The binder covered a helical surface on archaeal prefoldin subunit beta, where two stretches far apart in sequence formed a small hydrophobic patch bordered by glutamines, lysines and arginines. All the structures and outcomes described here were computed, and none was checked by experiment.

Target sequence: MAGIPLPPKLQDRLTQYEQIKSQLEVVLNQRVQLETLQRETESALNELKDLEEGSKVYKGAGSLLIEVKDPVKLKEELKEELESLQVRITSLKKQEETLRKKMEELAQWINQEIARLSGGDEGS

Starting minibinder, 64 residues: SEVTEEQILELMDYIQFLIELLADDDDDDDDLFKKYFQAQNNLAQLEKQYNEQKKKKKKKKKKQ

Predicted structure:
């Protein structure tokens, strides 16, 4: 067994499993980051909901508050951002679901194949 | 030569299309998965290049 390469199909499935696992981590991290931004955007929009004419709006910059020159434009930009975030988050959730399902199917096949190769000689 | 936001968005749309095909088909289509991973690798490279372009533009602006 030492020095004999793995069957090509098993090697391909192991490679595919690792690719799916790695991508799932990327997609999950992206979704968490976007959900955080979504919550921040929703909070900012809520603070701007009752924007009155002549109201001064400030945003945090570390320990400083900086006046926003055009709060009405900021509100519109945040609304557009929120819509884009909602679409993107939905897409990422779909990718996570699909990748998890395929990863489980691959893991099942790989475990059965390893057991066959090992247990066929010795009995599992 | 330069990577645009439109190129990145188009590739994201393609990835979404591939995921929907994978979700609808429960058999193991190796070709479809290979297309998905190739698209994801291309997206990662485009995003890296785009971010590097932004850094280079900031350096040129500081020099002036």
């Amino acid at each position: 067994m030492a020095g004999i390469p793995l069957p090509p199909k098993l090697q391909d499935r192991l490679t595919q499993y690792e690719q799916i696992k790695s991508q799932l981590e990327v997609v999950l991290n992206q979704r968490v980051q976007l959900e955080t931004l979504q919550r921040e955007t929703e909070s900012a929009l809520n603070e701007l909901k009752d924007l009155e004419e002549g109201s001064k709006v400030y945003k945090g910059a570390g320990s400083l508050l900086i006046e926003v020159k055009d709060p009405v434009k900021l509100k519109e930009e945040l609304k557009e951002e929120l819509e884009s975030l909602q679409v993107r988050i939905t897409s990422l959730k779909k990718q996570e679901e699909t990748l998890r399902k395929k990863m489980e199917e691959l893991a099942q096949w790989i475990n059965q194949e390893i057991a066959r190769l090992s247990g066929g000689d010795e009995g599992s | 030569s330069e990577v645009t936001e439109e190129q990145i968005l188009e590739l994201m749309d393609y990835i979404q299309f591939l995921i929907e095909l994978l979700a609808d088909d429960d058999d193991d289509d190796d070709d479809l998965f290979k297309k998905y991973f190739q698209a994801q690798n291309n997206l990662a490279q485009l995003e890296k290049q785009y971010n590097e372009q932004k850094k280079k533009k900031k350096k040129k602006k500081k020099k002036q």

The starting binder used two helices joined by an acidic loop. From helix 1, M12 lay against target R88, Q16 hydrogen-bonded to target S91, and I19 rested on target K94, Q95 and T98. Loop residue D25 made a backbone hydrogen bond with target K102. From helix 2, D30 formed a salt bridge with target R13, while F33, Y36 and F37 covered the area around target I20, Q23 and L99. Binder Y36 and Q40 both hydrogen-bonded to target Q95. Each variant was made from, and compared with, the best design so far, called the template.

The D26Q variant was predicted to bind about as strongly as the template. Neither side chain made a lasting contact with the target from this loop position, which may be why removing the charge mattered little. A hydrogen bond appeared between binder E5 and target S84, but brought no clear benefit, and the edit was not kept.

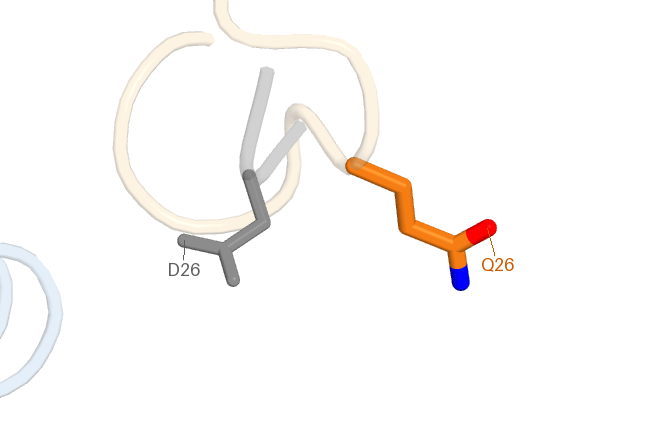
D26Q, with the old binder laid onto the new pose, the old side chain gray and the new orange; target residues, blue in close-ups, are too distant to appear here. The close-ups each come from a single predicted structure, whose polar contacts are dashed; some don't hold up in repeat predictions, and the text doesn't count them.

With F33Y on the binder, the expected affinity held steady. The helix 2 phenylalanine had touched target Q16, I20 and K102. Tyrosine stayed against Q16 and I20 and added a hydrogen bond to that glutamine, but lost K102. Binder E5 and D28 also picked up target S84 and R13, respectively. Gains and losses may have balanced, and the template stayed.

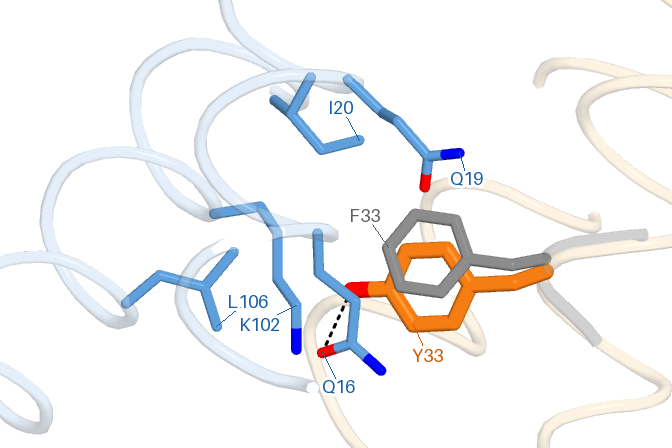
F33Y near target Q16, I20 and K102, with the old binder laid onto the new pose.

The variant combining D29E and Q40N bound better in the prediction and became the template. On helix 2, D29 had made no stable contact, whereas the longer glutamate lay along target K102 and formed a salt bridge with it. The shorter amide at 40 remained against target Q23 and moved its hydrogen bond there from target Q95. Either change could have helped, and their contributions could not be separated.

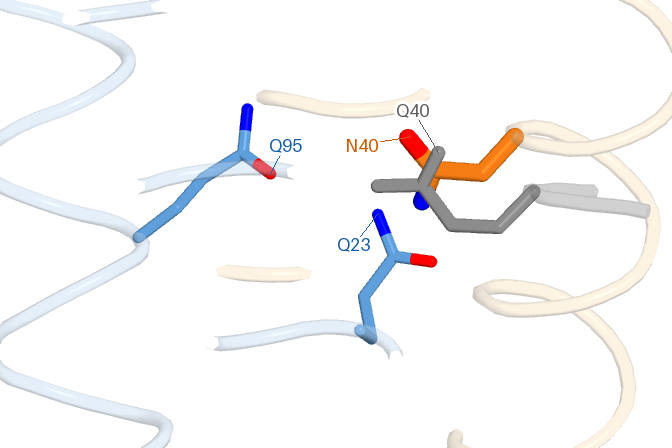
Q40N beside target Q23 and Q95.

As for D30Q with F37Y, modelled binding was far looser, and both edits were dropped. Binder D30 had paired with target R13, and F37 had covered target Q19, I20 and Q23. The variant could not be placed reliably, so its new contacts were unknown. Losing the charge or pushing a hydroxyl into a packed site could each have been costly.

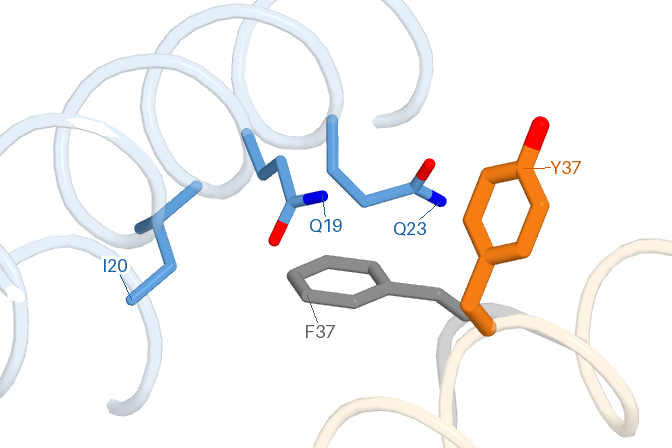
F37Y with target Q19, I20 and Q23.

The computed effect of I15L together with F37N was strongly unfavorable, so the template stood. Binder I15, on helix 1, had only grazed target Q95, while F37 had been well packed around target I20. No dependable binding arrangement emerged. A small polar amide seemed a poor substitute for the ring, though the leucine might also have contributed.

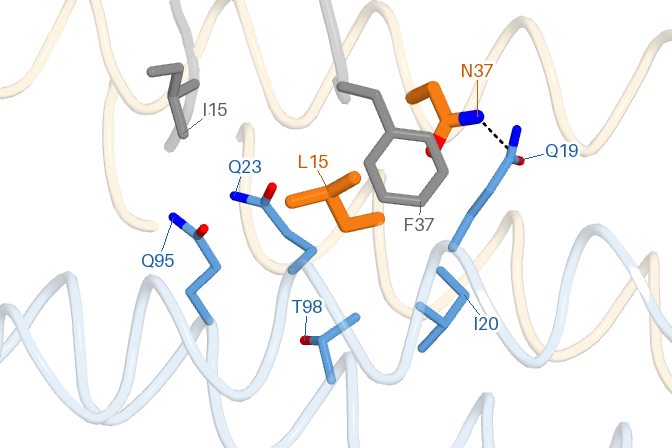
F37N and I15L with target Q19, I20, Q23, Q95 and T98.

The variant carrying L22R and L43I was predicted to bind far less strongly than the template and was set aside. L22, on helix 1, had made a backbone hydrogen bond with target K102, and L43, on helix 2, had brushed target R88. The variant's position on the target was uncertain. Arginine might have been repelled by the lysine, and isoleucine generally suits a helix less well than leucine, but neither explanation was isolated.

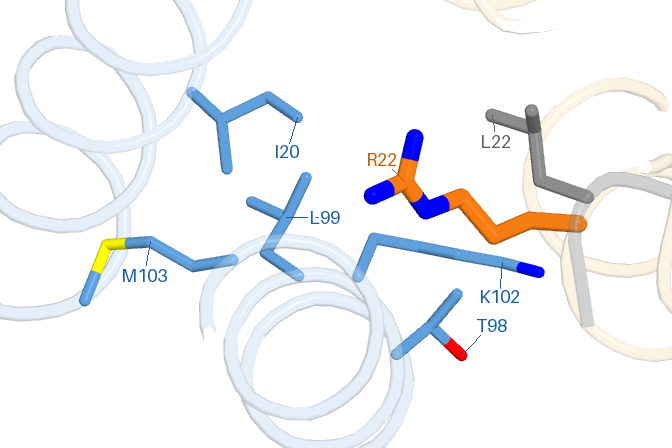
L22R laid onto the earlier pose, near target I20, T98, L99, K102 and M103.

When the binder carried Q16D, its predicted affinity rose, and the edit joined the template. The glutamine had both leaned on target S91 and hydrogen-bonded to it; aspartate kept only the hydrogen bond. The contacts alone did not explain the gain. A negative charge may have suited the neighborhood of target K94, although no salt bridge was seen.

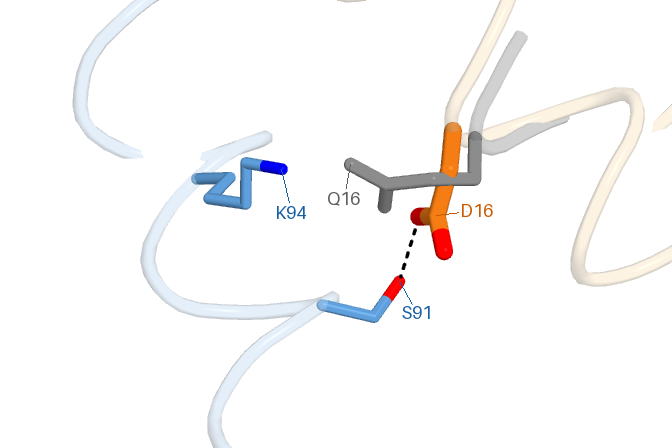
Binder Q16D beside target S91 and K94.

The L43R variant bound far worse, by the prediction, and was discarded. Leucine had made only glancing contact with target R88, and with arginine there the binder found no convincing placement. Repulsion between the two arginines was a plausible cause, since even a peripheral position can bring like charges together.

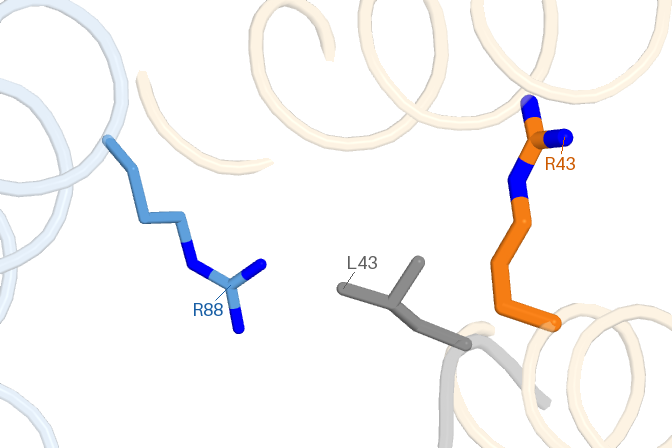
L43R laid onto the earlier pose, beside target R88.

With I19F and D25N together, the modelled binder held the target far more loosely, and neither edit was retained. Binder I19 had fitted against target Q95 and T98, while D25 by then scarcely reached target K102. There was no trustworthy pose from which to read new contacts. The ring may have been too bulky for that site, though the loop had also lost a charge.

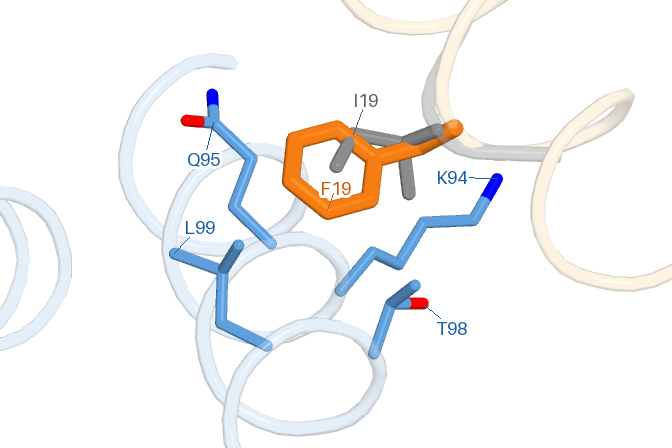
I19F laid onto the earlier pose, among target K94, Q95, T98 and L99.

The predicted effect of I19L alone was strongly unfavorable, and isoleucine stayed. Leucine still lay against target Q95 and T98, but the binder shifted on the target. Because these side chains have the same size and differ in where they branch, the result suggested that this site was sensitive to shape as well as hydrophobicity.

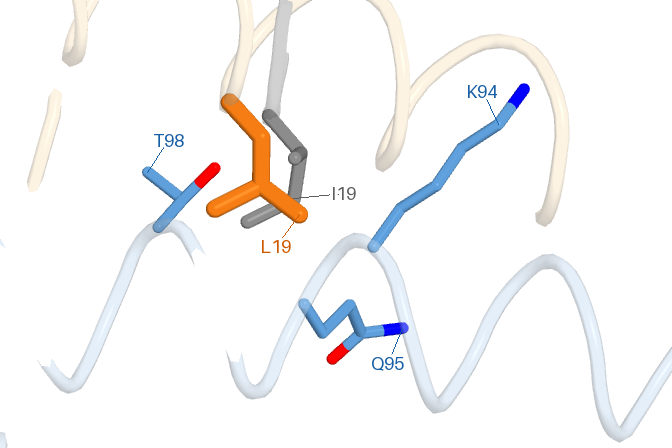
I19L against target K94, Q95 and T98.

The D25G variant was computed to bind more strongly than the template and replaced it. This loop position made marginal contact with target K102 both before and after, so the contacts offered no explanation. Glycine can adopt backbone angles that other residues find difficult and may have eased the turn between the helices. Removing a charge from the crowded acidic loop might also have helped.

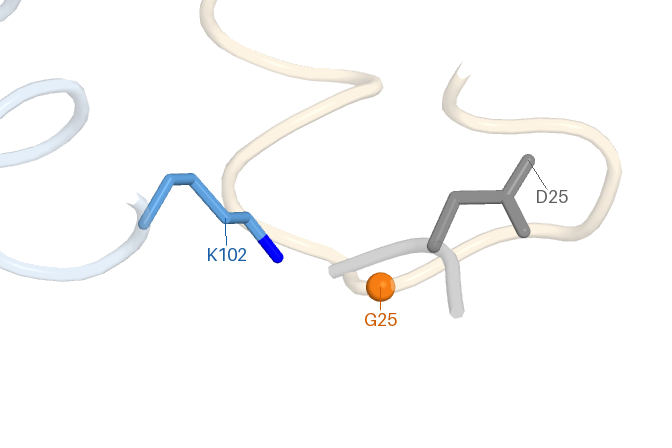
D25G near target K102.

With A23I in place, the expected affinity fell, and the edit was left behind. Alanine, late in helix 1, had just reached target T98, and the larger isoleucine only skimmed T98 and K94. Elsewhere, binder E20 gained a salt bridge with target K94 while binder E47 lost its bridge to target R88. The extra bulk may have nudged the binder without adding useful packing.

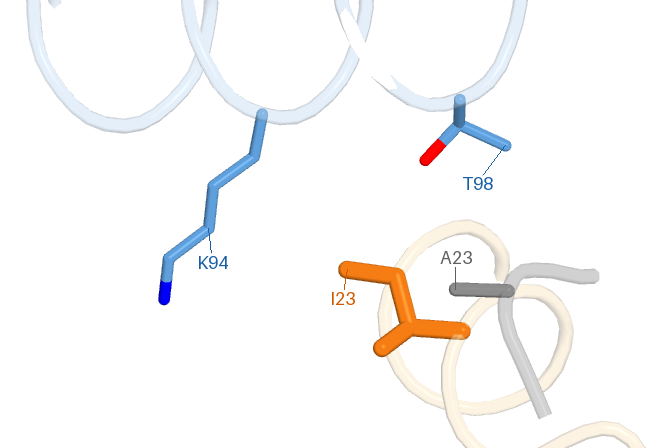
A23I beside target K94 and T98.

The Y36W variant bound far worse in the model and was rejected. Tyrosine had nestled against target Q23, Q95 and L99 and hydrogen-bonded to Q95. Tryptophan retained Q23 and L99 but lost Q95 altogether. The site seemed to favor a ring tipped with a hydroxyl, which could serve both the leucine and the glutamine in a way the broader indole did not.

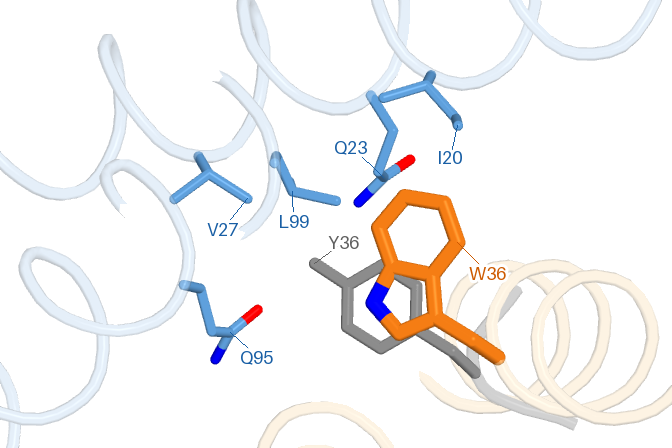
Y36W among target I20, Q23, V27, Q95 and L99.

As for I15L by itself, predicted binding was looser, and the template was unchanged. Both side chains lightly touched target Q95, leaving the loss unexplained by contacts. Isoleucine may have better supported the packing of the binder's own helices. The result also suggested that F37N need not have caused all of the earlier loss when the two were paired.

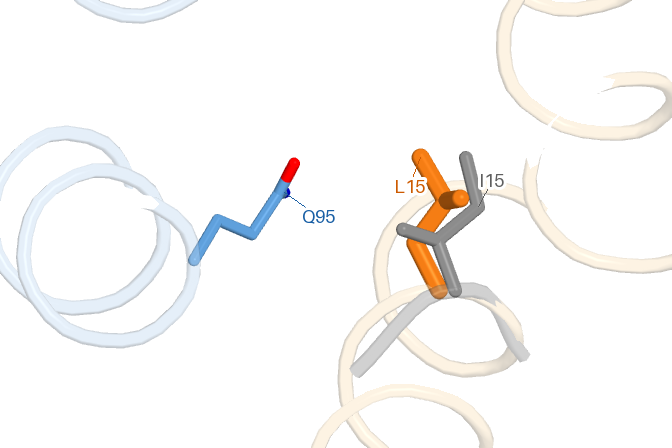
I15L near target Q95.

I19L, tried again on the template that now contained G25, had a strongly unfavorable computed effect and was not adopted. Isoleucine had contacted target K94, Q95 and T98, and leucine let go of K94. On the other helix, binder E29 no longer lay along target K102, and N40 lost both its packing and its hydrogen bond with target Q23. The fit at 19 therefore appeared to help seat both helices.

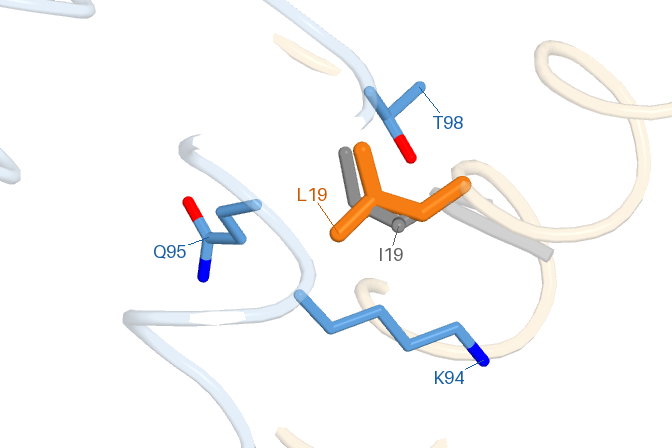
I19L with target K94, Q95 and T98.

The F37M variant was predicted to bind far less strongly than the template, which kept its phenylalanine. The ring had spanned target Q19, I20 and Q23, but methionine reached only Q23. Binder F33 traded target K102 for Q19, and D30 lost a hydrogen bond to target Q16. Binder E29 was no longer close to the like charge of target E105, but any relief was insufficient. A flexible chain apparently could not replace the broad, flat ring.

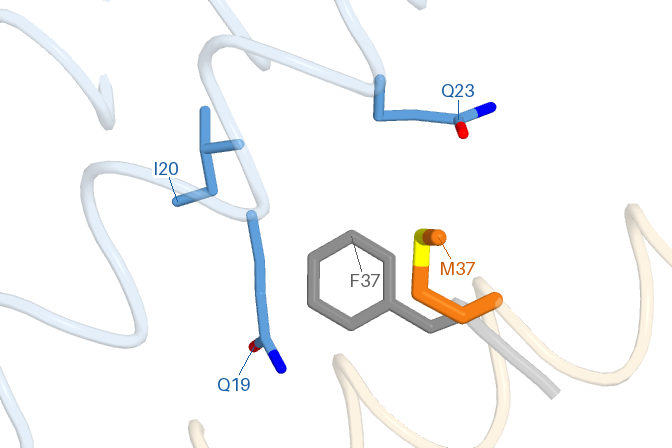
F37M against target Q19, I20 and Q23.

When the binder carried D30E and F33Y, its modelled affinity fell, and the pair was dropped. D30 had bridged to target R13 and hydrogen-bonded to target Q16, whereas glutamate merely grazed that glutamine. Tyrosine at 33 kept target I20 but exchanged K102 for Q16, and binder E29 lost its packing against target K102 and its proximity to E105. F33Y had been neutral in the starting design, which cast suspicion on the longer acid, although the background had since changed.

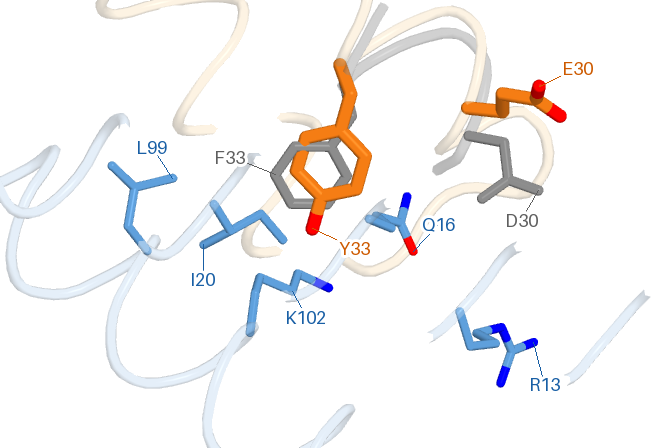
F33Y and D30E with target R13, Q16, I20, L99 and K102.

The I15G variant bound far worse according to the prediction and was not kept. The faint contact with target Q95 disappeared, and the losses spread: binder M12 came away from target R88, D30 lost its hydrogen bond to target Q16, and Y36 stopped packing against Q95. Glycine removes the side chain and tends to destabilize helices. Together with I15L, this suggested that isoleucine helped hold the binding surface in shape.

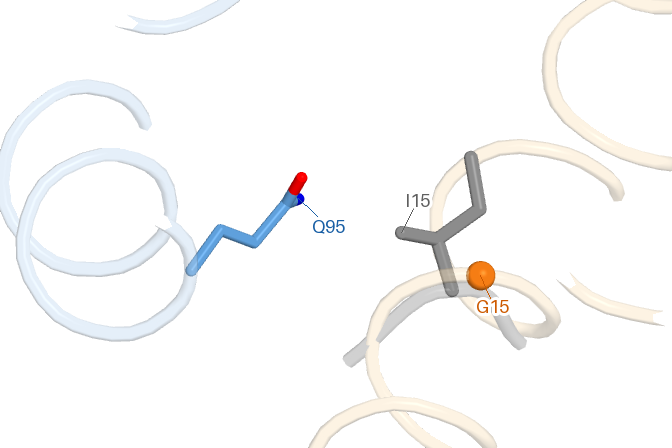
I15G near target Q95.

The best design overall carried Q16D, D25G, D29E and Q40N. It was predicted to bind far better than the starting design, and its interface was modelled with confidence.

Final sequence: SEVTEEQILELMDYIDFLIELLADGDDDEDDLFKKYFQANNNLAQLEKQYNEQKKKKKKKKKKQ

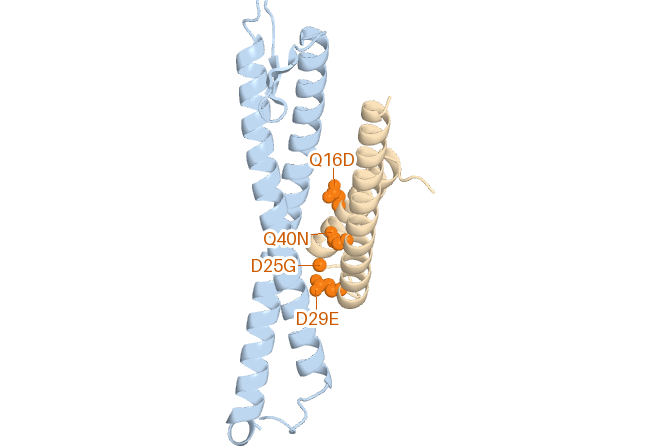
The whole final complex, with the target pale blue, the binder pale orange and the side chains that differ from the start as orange spheres.

Against this target, the predictions favored an aromatic face on binder helix 2: phenylalanine at 37 over target Q19, I20 and Q23, tyrosine at 36 against target L99 and hydrogen-bonded to Q95, and a ring at 33 on target I20, where tyrosine was tolerated as a single edit. On helix 1 they favored isoleucine at 19, against target K94, Q95 and T98, and also at 15, despite its slight contact. Binder M12 rested on target R88 but was never varied.

Around that center, the favored design met the target's basic residues with acids: binder D30 with R13, E29 with K102 and E47 with R88. Short polar side chains supplied hydrogen bonds, from binder D16 to target S91 and N40 to target Q23, while L22 kept its backbone bond to target K102 and glycine was preferred at loop position 25. The predictions argued against arginine at 43 near target R88, isoleucine's bulk at 23, glycine at 15, and even conservative-looking replacements at 15, 19, 36 and 37.